# Shaping a minibinder against a PilT domain protein

The surface this binder covers is built from several helices and adjoining loops, with exposed hydrophobic side chains set among polar and positively charged ones. It belongs to a PilT domain-containing protein from Pseudomonadota, and the binder is a helical miniprotein of 63 residues.

Target sequence: MASKPPVAVYDACVLYPFHLRNVLIQCAFDGLVEARWTDDIHGEWMRNLAANTPGLPMERLELTRDRMKAVLPEADVVNYRPLIEDLKLADHDDRHVLAAAIVGKASTIVTWNLKDFPRRDLRPYGVTSKSPDDFLADLHNTFPEALLSSVRLARLNLRKTTPTVEGFIDALQQNGLKKFARMLRQNITSLD

Starting binder: MKMSNEEFFEIAKELMKKGKEALLEFVSKLDPDEADRFKRMYLYYMMSEEDEEISEELEEDEQ

This is the structural model for those sequences.
């Protein structure tokens, strides 16, 4: 009996870094997670990336957003904004993420900003938050062979940089995925 | 019978060498769900170079 993939909202902060985004999208495309996102989430990571990358036109980021939507067409959540004013989450600016989780029927918010999504605030809605490091490690526990296959494909899809397995794992670790990188190194022969 | 994404990836690599007519012929042999999945994977794979360029620009800014 196969395990059911989790339904998870990807917060903007996990879509901002390329290597993390690449792995998260590959896992969703491979069916290990039912990913959810919104136009507000995309707008947030795009604005932050444009602000931190001088000379990068917004039009180039819009192409990336549109490609992400095309790859995972069922990930888009709409009509979540009416819930925002009634949600009991202290930081109003994060409510759109929780609203997306409720409307998108996600049990998990994948985010680095765990302090913004305290368990006490999320529990009444049936939602938890996880760091991407913990989320990916948990996916490996649930789908050990399939997760490693998804990571392998995520690396092999990098046609411009063509990183080695060790270089790819190092990049993930540099993005804060310490537990996940350790797990990948313990399974390194499956990644080649 | 569904092909894995790994199988589709290897086929996409070969089809890039052969051109658009070979791509369309292969896609025409797939059932609609697999054709859609292959097209999405092919689009993502073929367009990943732009995403890598953005990542390189970001790494330069974070030094």
């Amino acid at each position: 009996m196969a395990s059911k993939p989790p339904v998870a909202v990807y917060d903007a902060c996990v879509l901002y870094p390329f290597h993390l985004r690449n792995v998260l999208i590959q896992c969703a495309f491979d069916g290990l997670v039912e990913a959810r996102w919104t136009d507000d989430i995309h707008g947030e990571w795009m604005r932050n990336l444009a602000a931190n990358t001088p000379g990068l036109p917004m039009e180039r980021l819009e192409l990336t957003r549109d490609r992400m939507k095309a790859v995972l067409p069922e990930a888009d959540v709409v009509n979540y904004r009416p819930l925002i004013e009634d949600l009991k989450l202290a930081d109003h600016d994060d409510r759109h993420v929780l609203a997306a989780a409720i409307v998108g029927k996600a049990s998990t918010i994948v985010t680095w900003n765990l302090k913004d999504f305290p368990r006490r605030d999320l529990r009444p809605y049936g939602v938890t938050s996880k760091s991407p490091d913990d989320f990916l490690a948990d996916l490996h526990n649930t789908f050990p062979e399939a997760l490693l296959s998804s990571v392998r494909l995520a690396r092999l899809n990098l046609r411009k940089t063509t990183p080695t397995v060790e270089g790819f794992i190092d990049a993930l670790q540099q993005n804060g995925l310490k537990k996940f990188a350790r797990m990948l190194r313990q399974n390194i022969t499956s990644l080649d | 019978m569904k092909m894995s994404n790994e199988e589709f990836f290897e086929i996409a690599k070969e089809l890039m060498k052969k051109g658009k007519e070979a791509l369309l012929e292969f896609v025409s042999k797939l059932d609609p769900d697999e054709a859609d999945r292959f097209k999405r994977m092919y689009l993502y794979y073929m367009m990943s170079e732009e995403d890598e360029e953005i990542s390189e620009e970001l790494e330069e800014d974070e030094q």

All structures and binding effects described here are computed predictions, not measurements. Each variant is made from, and compared with, the best design so far, called the baseline. Substitutions are always in the binder.

## The center of the interface

The first variant is F9H/Y45T. In binder helix 1, F9 rests against target L153, L156 and N157, while Y45 in helix 3 lies on target N157 and R159. Predicted affinity increases, and the pair enters the baseline. H9 keeps the leucine contacts and hydrogen-bonds to N157, and T45 still reaches R159. The new bond or the smaller side chain at 45 could be responsible.

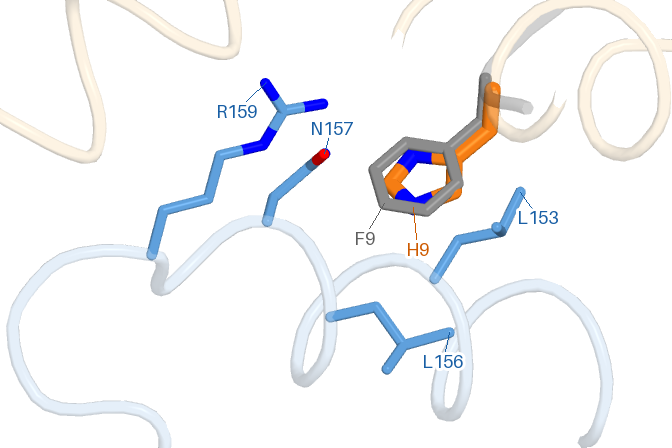
F9H beside target L153, L156, N157 and R159, with the old side chain gray, the new one orange and target residues blue. In every panel, a dashed line is a polar contact in that particular model; the discussion ignores those that don't recur across predictions.

Next comes Y44I/E62V. Binder Y44 touches target I25, Q26, V71 and N157 and hydrogen-bonds to Q26 and the N22 backbone; E62, in the tail, has no lasting partner. The calculation favors this variant, so both substitutions are carried forward. I44 gives up the hydrogen bonds and settles on target F29 and V71, while V62 finds no stable contact. A compact aliphatic side chain probably suits this hydrophobic patch better than a ring.

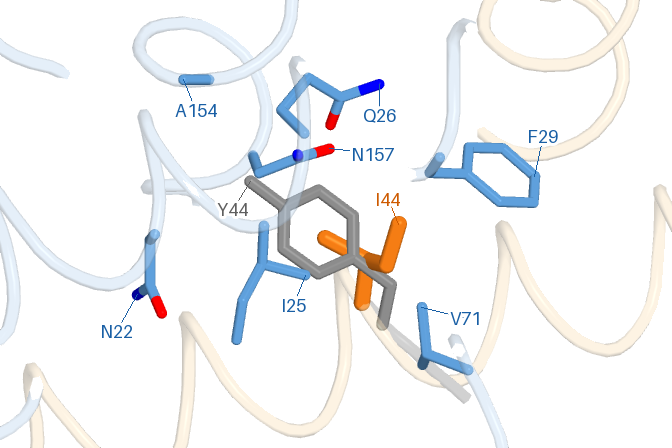
Y44I among target N22, I25, Q26, F29, V71 and N157.

## Helix 1 and the flanking contacts

E6Y/R40Y/E53R alters three charged residues. E6 hydrogen-bonds to target S149 and touches L153. R40 covers target F29, A70 and V71, bonding to the V71 backbone, and E53 lies against target K160. The variant is predicted to weaken binding greatly and is dropped. Y6 shifts to target R152 and L156, Y40 loses the backbone bond, and R53 brings positive charge near target R60 and K160. Lost hydrogen bonds and repulsion may both contribute.

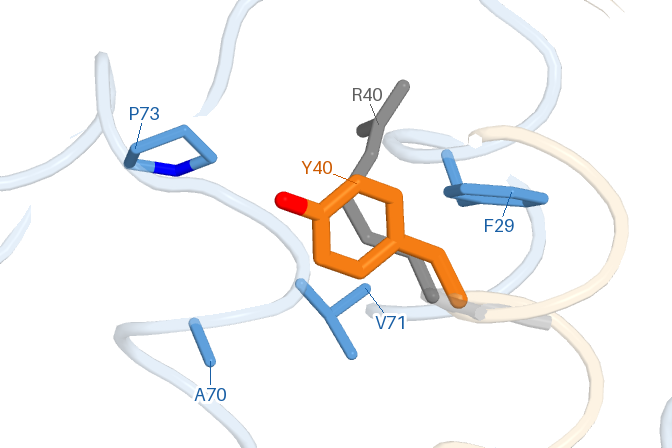
R40Y with target F29, A70, V71 and P73.

E6K/E53M again replaces the glutamates that meet target S149 and K160. Predicted affinity decreases, and the baseline stands. M53 still touches K160, but K6 loses the S149 bond and sits near target R152, a like charge. Removing acids from beside these basic residues is a plausible cost.

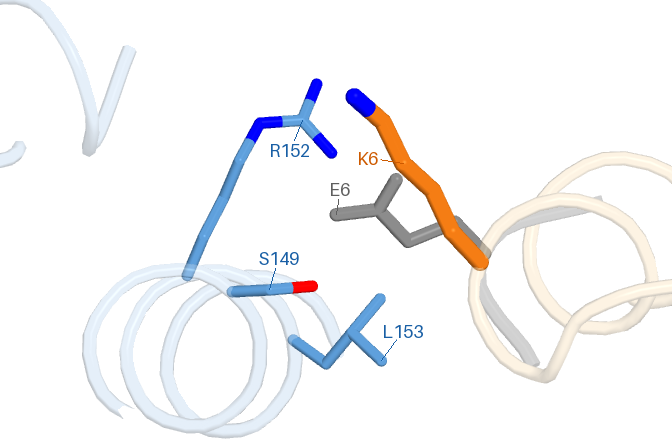
E6K near target S149, R152 and L153.

In H9F/E50D, the histidine bonded to target N157 reverts to phenylalanine, and the glutamate paired with target R60 is shortened. Predicted affinity is essentially unchanged, so the baseline is retained. F9 covers the same leucines, D50 keeps the salt bridge, and binder T45 now bonds to N157. Either ring seems acceptable at 9, which hints that Y45T mattered more in the first variant.

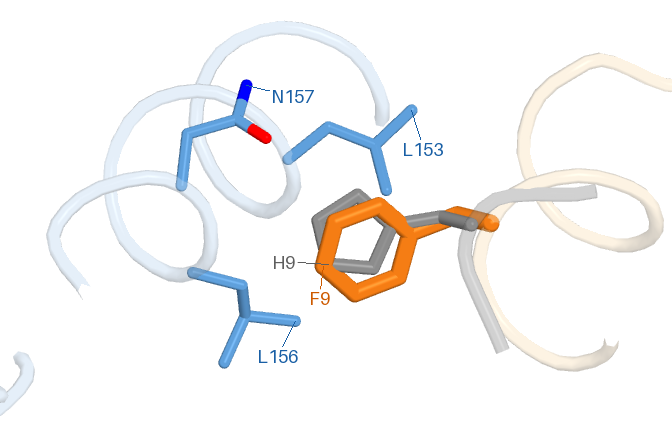
H9F against target L153, L156 and N157.

## Along helix 3

I44Y/T45Y restores the starting tyrosines in place of I44, on target F29 and V71, and T45, on target N157. The calculation strongly disfavors the pair, and it is discarded. Y44 bonds to target N22 and Y45 contacts N157 and R159, but binder M47 loses target I25 and T64, and M46 loses R67. The bulky rings may keep neighboring residues from seating, at a cost that new hydrogen bonds do not repay.

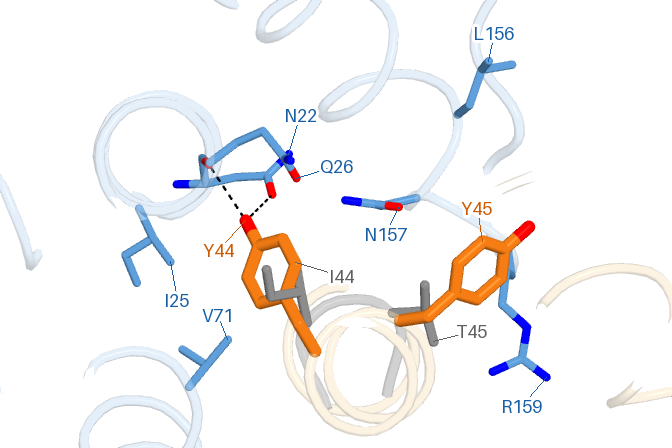
I44Y/T45Y with target N22, I25, V71, N157 and R159.

R37A/E49K removes an arginine lying on target F29 and reverses the charge of a glutamate that grazes target R159. It is expected to reduce affinity sharply and is not kept. A37 scarcely reaches F29, and K49 has no regular partner. Uncovering the ring, or adding positive charge near a basic loop, could explain the loss.

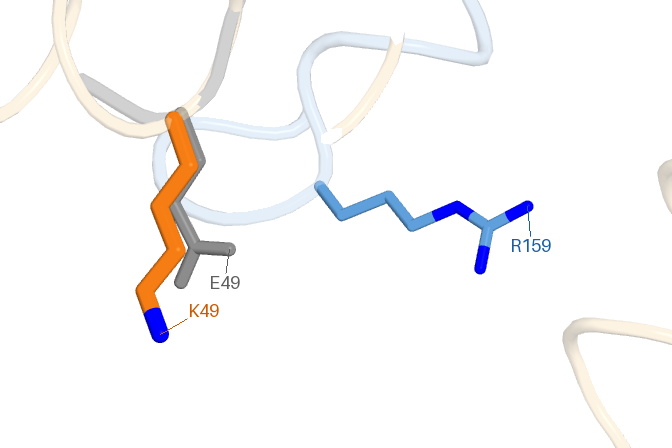
E49K near target R159.

L43Q/D51Q/E57Q introduces three glutamines. L43 sits on target A70 and V71. D51 touches target F18, pairs with R21 and bonds to N22, and E57 pairs with target R60. This combination is disfavored by the calculation, leaving the baseline as it was. Q43 bonds to target R67 but leaves V71, Q51 keeps F18 and hydrogen-bonds to R21, and Q57 disengages. Neutral amides apparently fail to make up for the lost salt bridges and leucine packing.

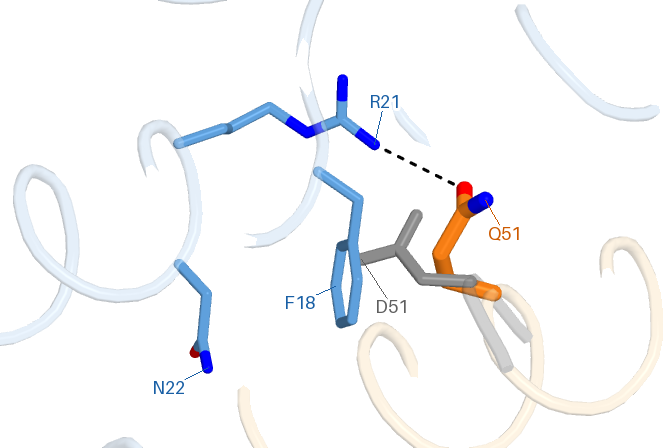
D51Q with target F18, R21 and N22.

R37I/M47Q/E50D changes the arginine on target F29, the methionine against target I25, T64 and R67, and the acid paired with target R60. Predicted affinity falls steeply, and the variant is set aside. I37 hardly meets F29, while Q47 bonds to T64 and R67 but loses I25. Since D50 keeps its salt bridge and was tolerated earlier, the lost packing at 37 or 47 is the likelier cause.

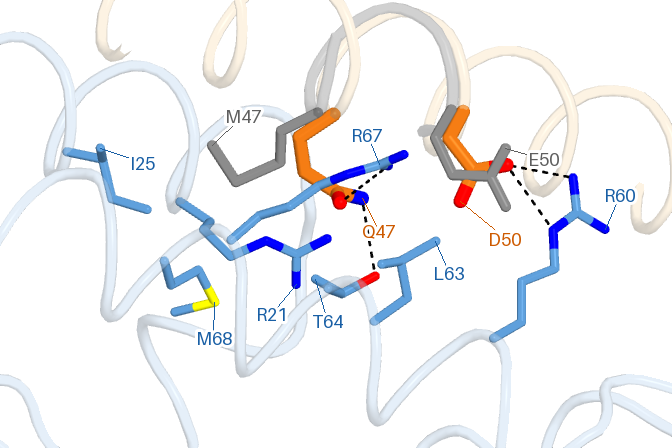
M47Q/E50D with target I25, R60, T64, R67 and M68.

## Around the hydrophobic patch

E6D/M41Q/E49A replaces E6, at target S149 and L153; M41, on target F29; and E49, at the fringe of target R159. It is predicted to weaken binding and is not adopted. D6 pairs with target R152 but loses both former contacts. Q41 stays on F29 and bonds to target Q26, and A49 only brushes N157. Position 6 may need glutamate's reach as well as its charge, though the other substitutions could share the cost.

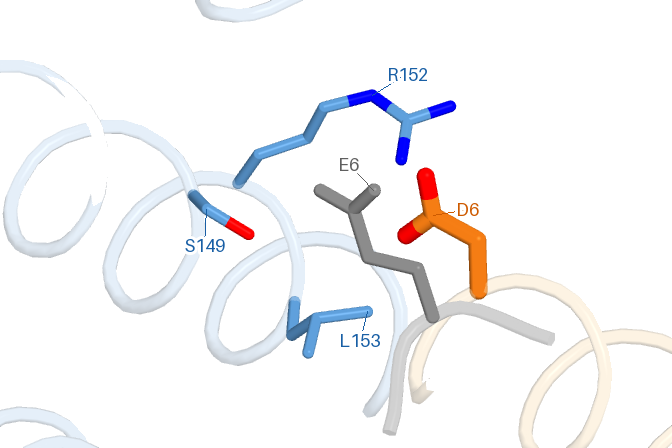
E6D beside target S149, R152 and L153.

In N5D/L43A/D51E, the outgoing N5 touches target F29 and bonds to D30, L43 covers target A70 and V71, and D51 meets target F18, R21 and N22. A large decrease in predicted affinity rules the variant out. D5 puts a negative charge beside D30, A43 makes only glancing contact, and E51 keeps F18 and R21 but not N22. Repulsion and lost packing are both reasonable explanations.

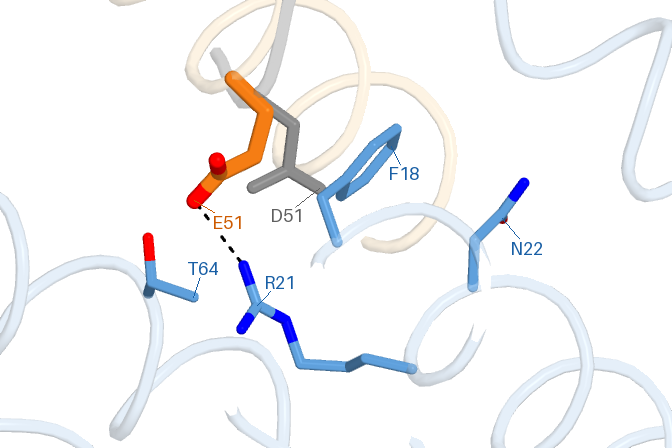
D51E with target F18, R21, N22 and T64.

L43R/I44F enlarges the neighbors that together cover target F29, A70 and V71. The calculation heavily disfavors it, and the baseline holds. R43 makes little contact. F44 trades F29 for target I25 and Q26, and binder M47 loses I25, as it did when the tyrosines returned. This again suggests that a ring at 44 disturbs nearby packing, although R43 may also be costly.

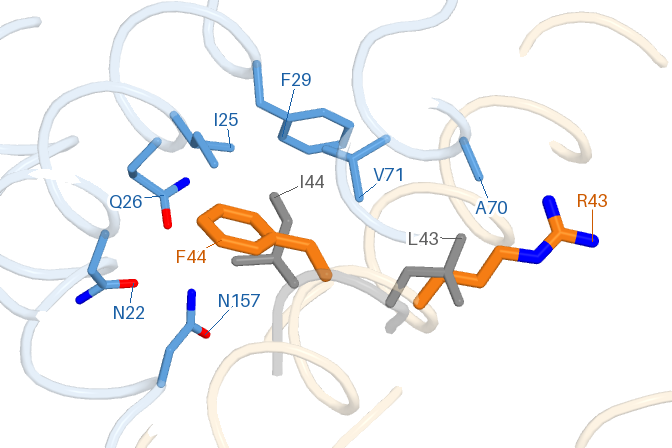
L43R/I44F with target I25, Q26, F29, A70 and V71.

R37H/L43G exchanges the arginine on target F29 and the leucine on target A70 and V71. It is expected to reduce affinity substantially and goes no further. H37 still lies on F29, but G43 leaves its site nearly bare. Glycine also tends to destabilize helices, so position 43 offers the readier explanation, without clearing H37.

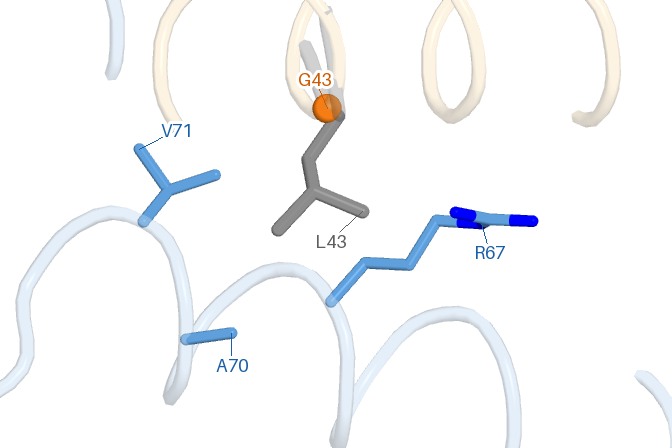
L43G near target R67, A70 and V71.

## Toward the binder's tail

R40K/D51Y replaces R40, on target F29, A70 and V71, and D51, at target F18, R21 and N22. The calculation finds no appreciable difference, and the baseline stays. K40 keeps F29 and V71 without the backbone hydrogen bond, and Y51 retains only F18. Aromatic packing may compensate for the lost polar contacts, or those contacts may matter little.

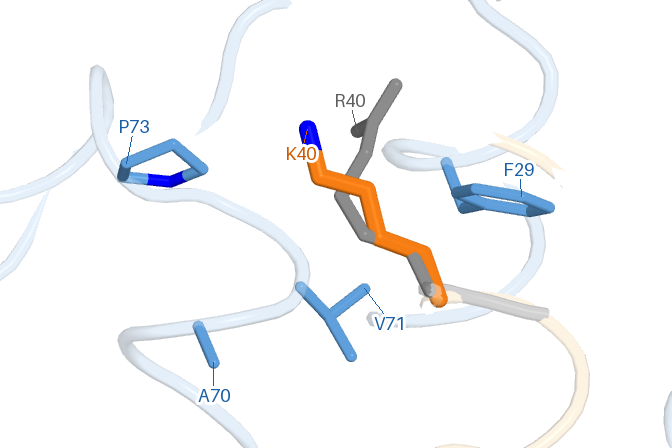
R40K with target F29, A70, V71 and P73.

S48G/D51Y/Q63P puts tyrosine in place of the same aspartate, removes the serine side chain lying on target N157, and changes the unengaged terminal glutamine. It is predicted to strengthen binding and becomes the baseline. Y51 rests on target F18, G48 makes only light contacts, and P63 meets target Y16 and L49. Because Y51 brought no net gain alongside K40, the benefit may come from the anchored tail, from room made by glycine, or from pairing Y51 with R40.

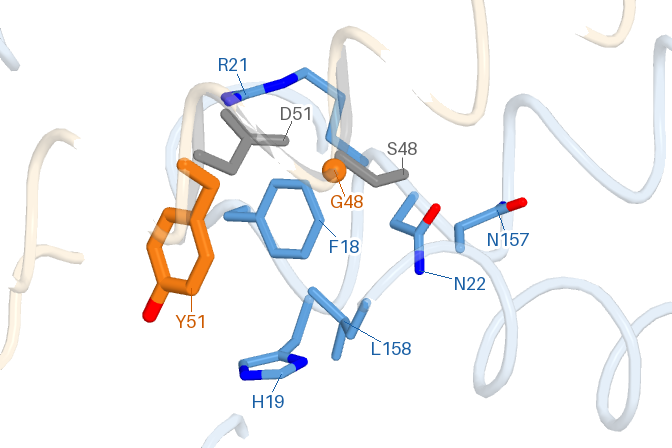
S48G/D51Y with target F18, R21, N22, N157 and L158.

## What the target asks of a binder

The best design carries F9H, Y44I, Y45T, S48G, D51Y, E62V and Q63P. Its interface is modelled with confidence, and its predicted affinity is far higher than that of the starting binder.

Final binder: MKMSNEEFHEIAKELMKKGKEALLEFVSKLDPDEADRFKRMYLITMMGEEYEEISEELEEDVP

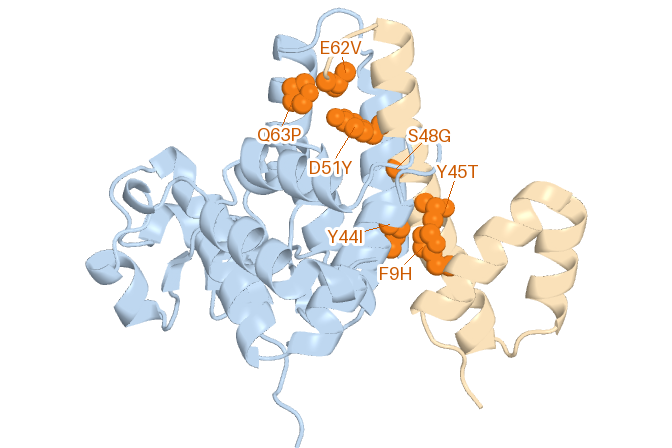
The final complex, with the target pale blue, the binder pale orange and side chains that differ from the start as orange spheres.

Since substitutions always came in groups, preferences at single positions remain inferences. The predictions favor close coverage of target I25, F29, A70 and V71, with leucine at binder position 43, isoleucine at 44, methionine at 41 and long side chains such as arginine at 37 and 40. Beside these, they favor threonine at 45 and methionine at 47. Histidine or phenylalanine at 9 can cover target L153 and L156. Tyrosine at 51, on target F18, is favored together with glycine at 48 and proline at 63.

Around the edge, the predictions favor acids at binder positions 50, 53 and 57 facing target R60 and K160, glutamate at 49 by R159, and glutamate at 6 by S149 and R152. Binder E52, never varied, hydrogen-bonds to the target backbone from R159 to T161. The calculations argue against rings at 44, small or polar residues at 43, shortening 37, an acid beside target D30, and positive charges facing the target's basic residues. Extra hydrogen bonds appear to be a poor trade wherever they cost hydrophobic packing.